Target, an Lrp/AsnC family leucine-responsive transcriptional regulator from Pseudomonadota: MRPPVLDMFDLRILRELQEDGRLTNAELSERIGLSPSPCLRRTRRLEEEGLIAGYQARLGAPRLGLGVLAFIQVHLERQVDAAARDFEAAVLALPQVIACYSVTGDSDYLLHVVCEDLEGFAHFAHDILMGLPGVRGVRSSLALKRVKESQRLPLDHLRAVPASPDSAAEKLGNDSHGSKRRP

Starting binder, a 72-residue minibinder: MKKTEEKSAFMKEDKVNVAIRFAIIEDDDGNIEVVAPEIEYAKADDKEFIEEHKNLKKFESSEEALEWIKSQ

Modelled complex:
């Protein structure tokens, strides 16, 4: 899959909003150098296209009493595809599982799990997860320290194309950058 | 945080075998905490899992193993 085609303003919107998703459109437009109307139109387009997948508060799990962070490797019985579908459907209903990936390597899935404490984790792993369809075994690694939990995506691989014709009237203030026909 | 000791336990709980690696850690305030950085579960009839962990100290439950570690 090739990266999407974005102009310089689109890229600036993505960079600014991933740092502070609570920016108003007025604040965002000022930061990126567009009038509010074209800024909003571009932001809406990025949302509609899924480049901005959503906005969410980032909750502090330890302060909310979720003291266990675990990464669980799951092995399924070597059964037909129906076992995998059943497992995946069941996992979607488990609030303790905040991410689930089908992975390469020795295990079939990798789960990102949060629980209150070790007793709660043991119940989850032993009684719930091991009871799911097709599960043969699990191996859990519990986090001892949260060294880095960035939500920031690296965007430097994206190349801006020249701004569209409707953006020439959208700029705030006097900026000779666009008149040079160069970045 | 600093790990000071590691101890491992094996137990059979119903239809599942469990292997737990405990660690005793000291935080920056000098408090001692027991954590379980690695926990494995397998079906009771998984003979390879049993063989892999045959030398671990055995308990009737994870609660029993945790109490044993805390009594250190």
């Amino acid at each position: 899959m090739r990266p999407p085609v974005l102009d310089m303003f689109d890229l600036r919107i993505l960079r600014e909003l991933q740092e502070d998703g609570r920016l108003t459109n007025a604040e965002l437009s000022e930061r990126i150098g567009l009038s509010p109307s074209p800024c909003l139109r571009r932001t809406r387009r990025l949302e509609e296209e899924g480049l901005i997948a959503g906005y969410q508060a980032r909750l502090g799990a330890p302060r909310l009493g979720l003291g266990v962070l675990a990464f669980i490797q799951v092995h399924l019985e070597r059964q037909v595809d129906a076992a995998a579908r059943d497992f995946e459907a069941a996992v979607l209903a488990l609030p303790q599982v905040i991410a689930c990936y089908s992975v390469t390597g020795d295990s079939d899935y990798l789960l990102h799990v949060v629980c209150e404490d070790l007793e709660g984790f043991a119940h989850f792993a032993h009684d719930i997860l091991m009871g799911l369809p097709g599960v043969r075994g699990v191996r859990s690694s519990l986090a001892l320290k949260r060294v880095k939990e960035s939500q920031r995506l690296p965007l430097d691989h994206l190349r801006a194309v020249p701004a569209s014709p409707d953006s020439a009237a959208e700029k705030l203030g006097n900026d000779s950058h666009g008149s040079k026909r160069r970045p | 945080m600093k790990k000071t000791e590691e101890k491992s336990a094996f137990m059979k709980e119903d239809k599942v075998n469990v292997a737990i690696r405990f660690a005793i850690i000291e935080d920056d305030d000098g408090n001692i905490e027991v954590v379980a950085p690695e926990i494995e579960y397998a079906k009771a009839d998984d003979k390879e899992f049993i063989e892999e962990h045959k030398n671990l100290k055995k308990f009737e439950s994870s609660e029993e193993a945790l109490e044993w570690i805390k009594s250190q």

The site is an exposed strand of the target, R136 to L142, beside a helical surface carrying L118, F121, A125, H126 and M130. The binder lays its fourth strand along that edge, with backbone hydrogen bonds from P37, I39, Y41 and K43 to the target's L142, S140, V138 and R136, respectively. Residue numbers above 72 always belong to the target.

All structures and effects on binding here are computational predictions, and none has been measured. Each variant is built on and compared with the template, the best design so far.

## Variant 1: E38I/E40I

The E38I/E40I variant's affinity probably sinks far below the template's. Both glutamates sit on the binder's fourth strand and form salt bridges with the target's R139. With isoleucines there, the complex cannot be modelled reliably. The likely cost is leaving that arginine without an acidic partner.

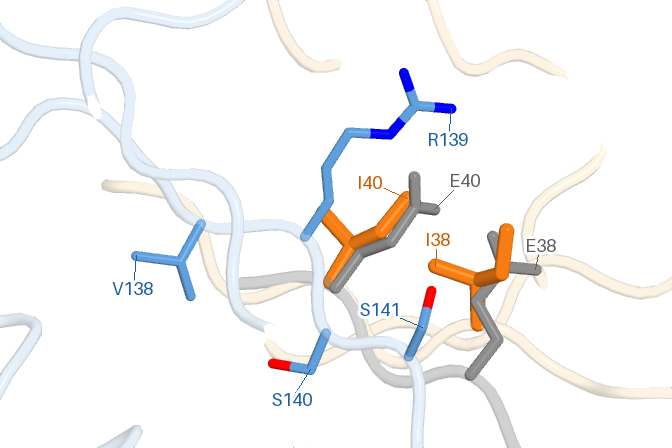
E38I/E40I beside target V138 to S141, with old side chains gray, new ones orange and target residues blue. The close-ups each come from a single predicted structure, whose polar contacts are dashed; the text counts only contacts that most of the models share.

## Variant 2: A36G/A42T

The A36G/A42T variant's predicted affinity for the target drops sharply, and its placement becomes uncertain. Binder A36 rests against the target's L118 from a loop, while A42 grazes M130, R136 and G137. Glycine removes the methyl group and loosens the backbone, and threonine adds a branch near the paired strand. Either could be responsible.

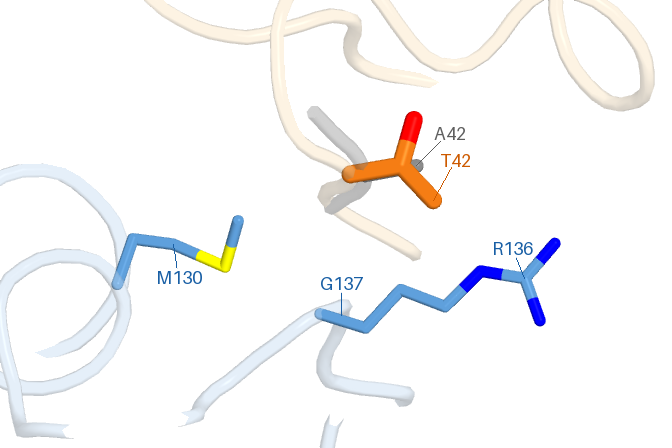
A42T near target M130, R136 and G137.

## Variant 3: V16R/V18L

When introduced into this binder, V16R/V18L is predicted to impair binding severely. On the binder's second strand, V16 lies against the target's H126 and M130, and V18 just reaches H126. No dependable complex emerges. A long, charged arginine seems ill suited to that largely nonpolar contact, though the leucine may contribute.

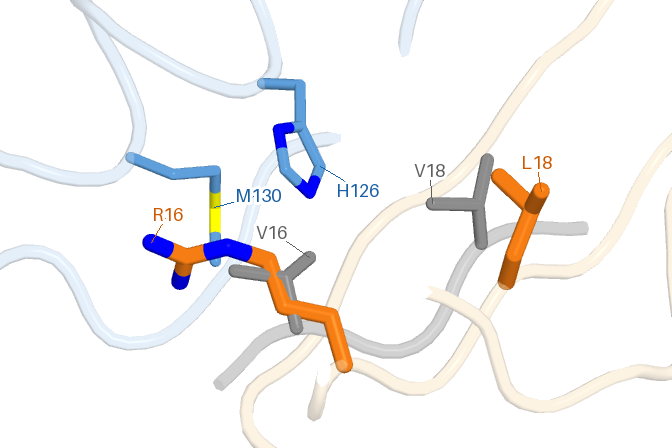
V16R/V18L near target H126 and M130.

## Variant 4: E13P/S71K

The affinity of E13P/S71K probably falls well below the template's, with no convincing bound arrangement. Binder E13, on the first strand, touches the target's H126 and hydrogen-bonds to it through the backbone. S71, on the second helix, has no lasting target contact. I suspect the proline, which lacks an amide hydrogen and can distort a strand.

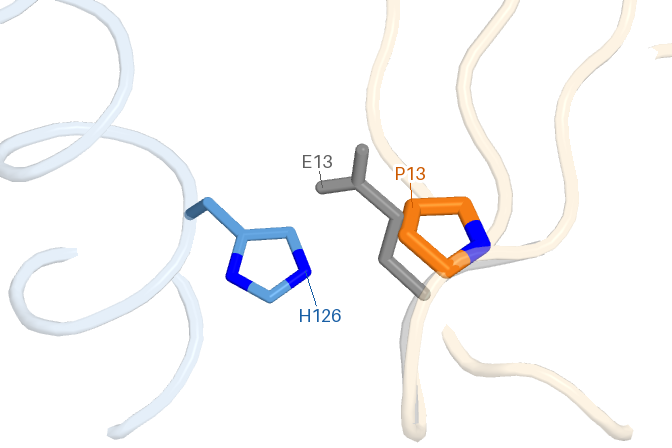
E13P beside target H126.

## Variant 5: V16W/D46E

Computed affinity decreases steeply for V16W/D46E, and the binder has no well-defined position. Tryptophan may be too bulky for the space V16 occupies against the target's H126 and M130. The mutation at binder D46, a loop residue that brushes R136, looks milder but is not tested separately.

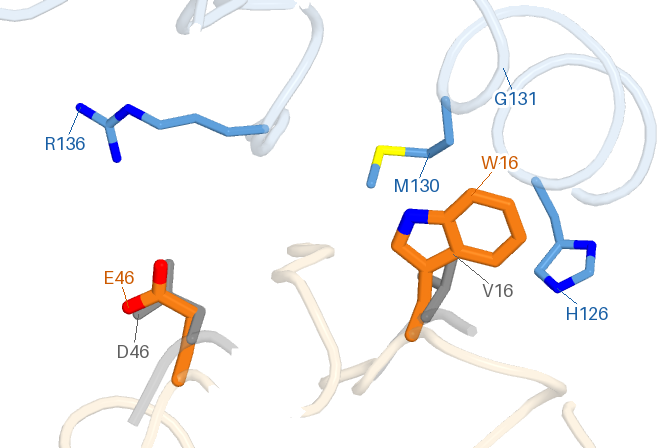
V16W/D46E with target H126, M130, G131 and R136.

## Variant 6: V16A/A42Q

In this binder, V16A/A42Q is expected to impair binding. A16 still reaches the target's M130 but loses H126, while Q42 makes only the glancing contacts alanine did. Binder K15 now touches H126 and takes over the backbone hydrogen bond from E13. This suggests that alanine underfills position 16, although Q42 may share the cost.

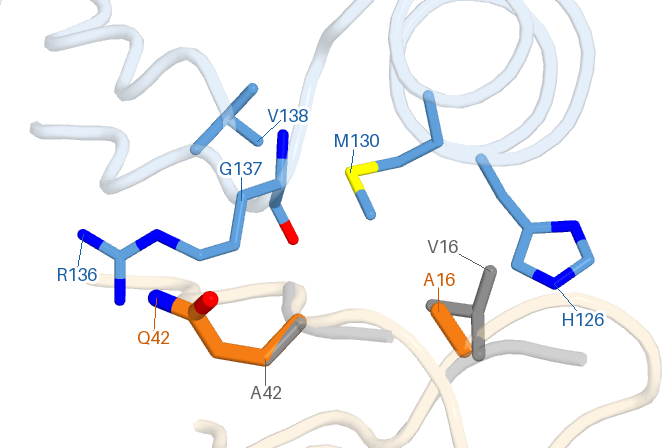
V16A/A42Q with target H126, M130 and R136 to V138.

## Variant 7: E13H/A36F

The E13H/A36F variant's affinity probably stays level with the template's. H13 loses the backbone hydrogen bond and only skims the target's H126. F36 meets L118 as alanine did, while binder P37 loses contact with L144. Position 36 apparently has room for a large hydrophobic group, but the pair offers no net gain, and the starting design remains the template.

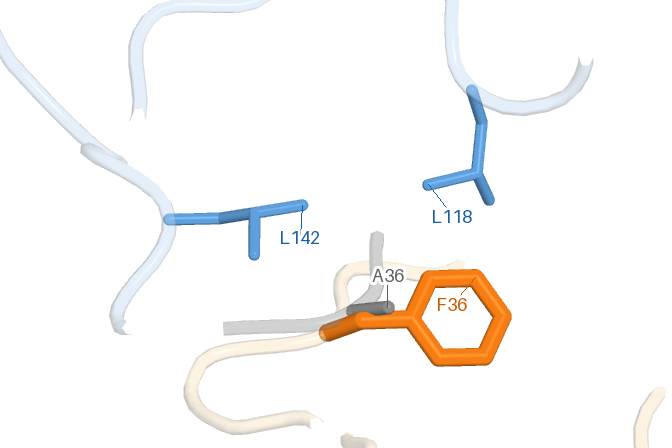
A36F near target L118 and L142.

## Variant 8: I39S/K43I

Predicted affinity for the target is maintained with I39S/K43I. On the pairing strand, S39 gives up isoleucine's contacts with the target's F121 and L142, but keeps the backbone bonds to S140 and adds a side-chain hydrogen bond there. In the following loop, I43 loses lysine's interactions with M130 while keeping its backbone bond and contact with R136. The preserved strand pairing may explain the tolerance, or the mutations may offset each other. Neither is kept.

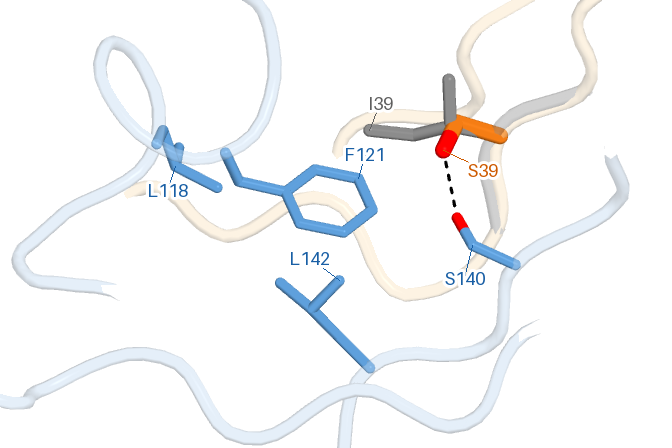
I39S with target L118, F121, S140 and L142.

## Variant 9: V16I/K43V

Introducing V16I/K43V is predicted to improve binding. I16 meets the target's H126 and M130 as valine did, and its extra carbon may fill that space better. V43 holds on to R136 but loses lysine's contact and hydrogen bond with M130. Removing a positive charge beside R136 could help, although K43I brought no gain when paired with I39S. The credit cannot be divided, and both mutations enter the template.

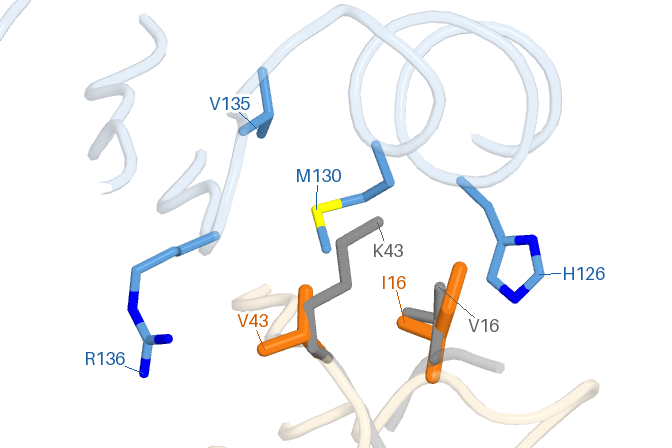
V16I/K43V with target H126, M130, V135 and R136.

## Variant 10: A42G/I69A

The affinity of A42G/I69A probably matches that of the new template. G42 skims the target's M130, R136 and G137 just as alanine did, and position 69, on the binder's second helix, stays out of the interface. Neither original side chain seems to add much, and the template is unchanged.

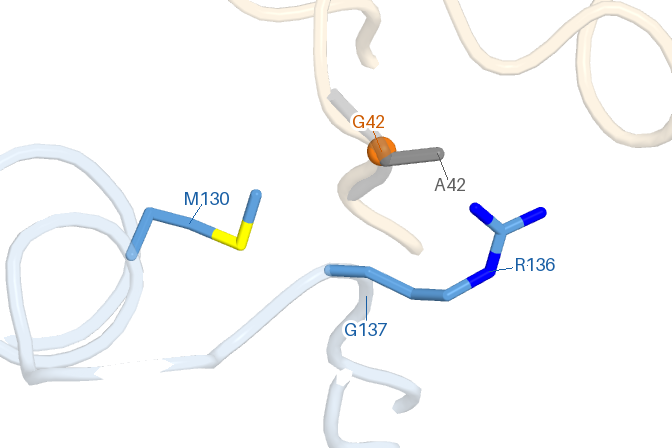
A42G near target M130, R136 and G137.

## Variant 11: V18P/P37E

Modelled affinity decreases greatly for V18P/P37E, and the docking becomes unreliable. Binder P37 bonds through its backbone to the target's L142 and lies against L144, so glutamate puts a charge on a hydrophobic patch and frees a constrained loop. V18 has little target contact, but proline could disrupt the binder's second strand. Either might account for the loss.

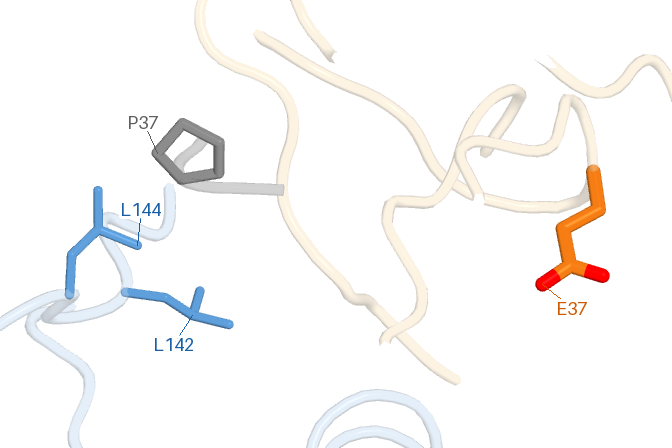
P37E near target L142 and L144, with the variant laid onto the earlier design's pose.

## Variant 12: A42G/V43R

Placed in the template, A42G/V43R has essentially no predicted effect on binding. G42 again changes little. R43 keeps valine's interactions with the target's R136, adds a salt bridge to E77 and hydrogen-bonds to the backbone of M130 and V135. Binder E48 also gains a salt bridge to R136. The cost of desolvating and ordering these charged groups may cancel their benefit, and the variant is set aside.

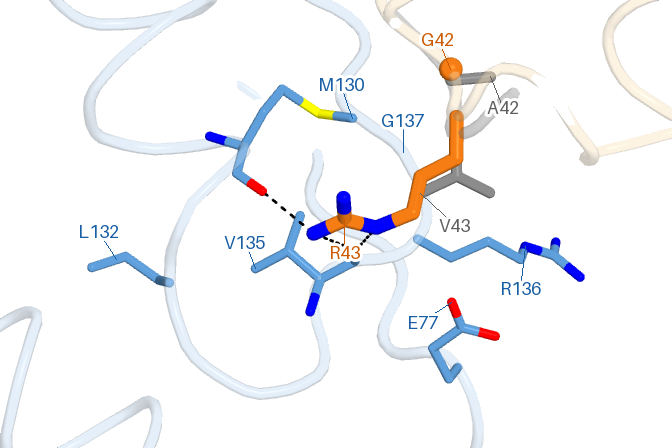
A42G/V43R with target E77, M130, L132 and V135 to G137.

## Variant 13: I32R/E40D

The I32R/E40D variant's affinity probably rises above the template's. Position 32, on the binder's third strand, makes no sustained target contact before or after. D40 keeps the contact and salt bridge with the target's R139 and adds a hydrogen bond to the S140 backbone. Binder E52, on the first helix, replaces E38 as the arginine's other partner. The shorter acid is the likelier source of the gain, though R32 could act indirectly. Both are carried forward.

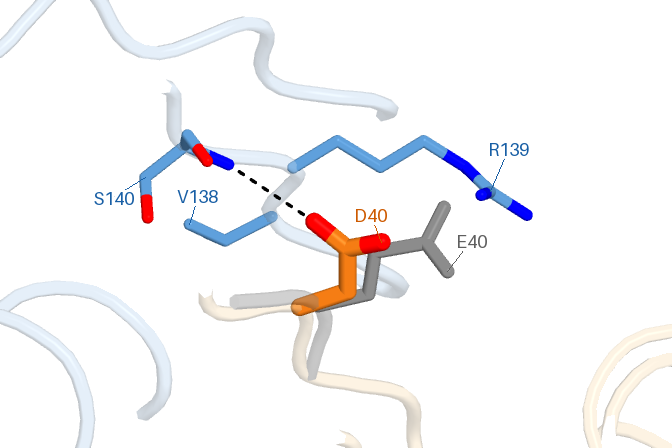
E40D beside target V138, R139 and S140.

## Variant 14: V43A/D46L

Predicted affinity falls drastically with V43A/D46L, leaving no trustworthy model of the complex. Alanine offers less surface to the target's R136 than lysine, isoleucine, valine or arginine, all tolerated at binder position 43. Leucine removes an acid near the same arginine. D46E also appeared in a poorly ranked variant, so D46 may matter more than its light contact suggests.

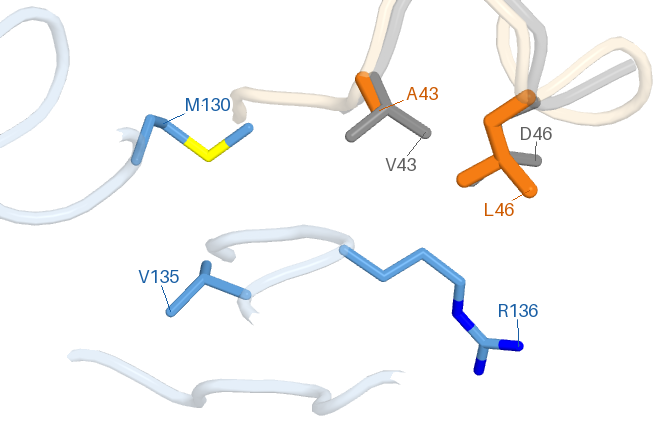
V43A/D46L near target M130, V135 and R136.

## Variant 15: D14Y/I39M

Adding D14Y/I39M is predicted to impair binding severely. Binder D14 rests against the target's H126 from a loop, whereas tyrosine hardly reaches it. M39 keeps the S140 backbone bonds and the F121 contact but trades L142 for A122. Since serine was tolerated at 39, losing L142 is an unlikely explanation by itself. The weakened H126 contact or a poor methionine fit may matter, but the contacts do not explain so large a drop.

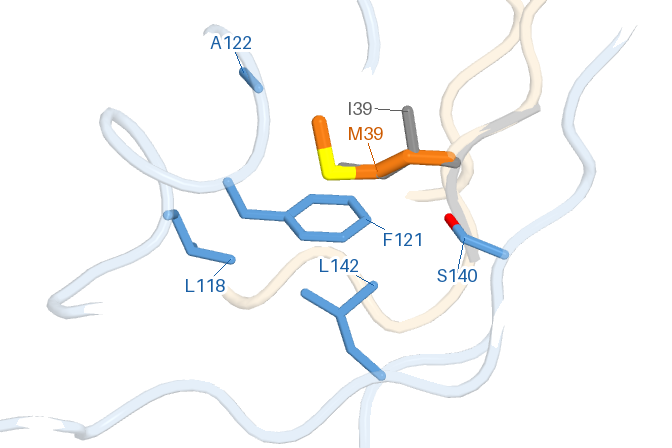
I39M with target L118, F121, A122, S140 and L142.

## Variant 16: K15G/A36V

The affinity of K15G/A36V probably exceeds the template's. Binder position 15 has no persistent target contact as lysine or glycine. V36 keeps the contact with the target's L118, while binder I39 loses L142. Valine may cover L118 better than alanine, and glycine may relax the loop next to I16, but the contacts do not settle which helps. Both mutations are kept.

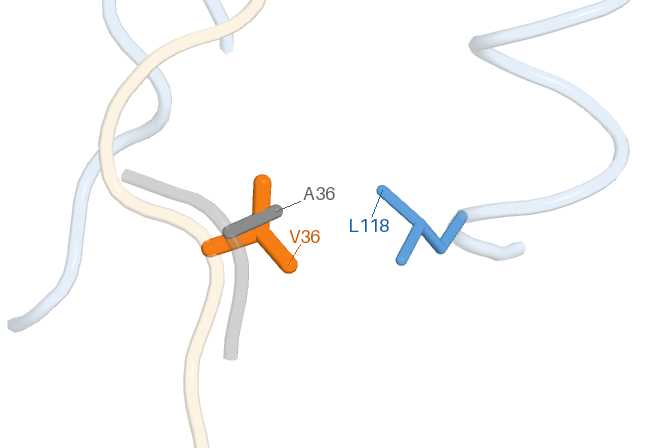
A36V beside target L118.

## The final design

The best design combines K15G/V16I/I32R/A36V/E40D/K43V. Its predicted binding is far better than the starting design's, and its interface is modelled with confidence.

Final sequence: MKKTEEKSAFMKEDGINVAIRFAIIEDDDGNREVVVPEIDYAVADDKEFIEEHKNLKKFESSEEALEWIKSQ

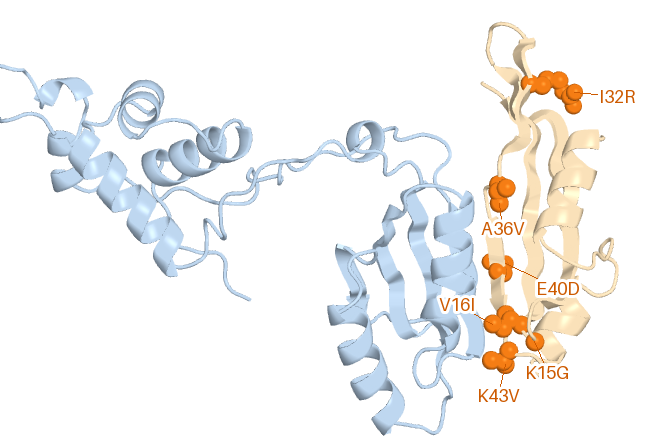
The final complex, with the target pale blue, the binder pale orange and side chains that differ from the start as orange spheres.

## What the target wants

The predictions favor a binder that pairs with the target's edge strand through the backbone of positions 37, 39, 41 and 43. Y41, which was never varied, spans the target's A125, H126, M130 and V138.

Around that strand, they favor moderate hydrophobic side chains: isoleucine at 16 against H126 and M130, valine at 36 against L118, and V35 and P37 against L144. Position 39 keeps isoleucine against F121 but tolerates serine. Position 43 accepts several side chains larger than alanine beside R136, with no clear reward for extra polar bonds. The target's R139 appears to want acidic partners, here D40 and E52, while binder E13 and D14 lie against H126.

Because the mutations came in pairs, the cautions are tentative. The predictions argue against stripping the acids from around R139, putting a tiny, bulky or charged residue at 16, and placing proline in the binder's strands. They also discourage glycine at 36, enlarging A42, the D14Y/I39M pair, and replacing V18, P37 or D46.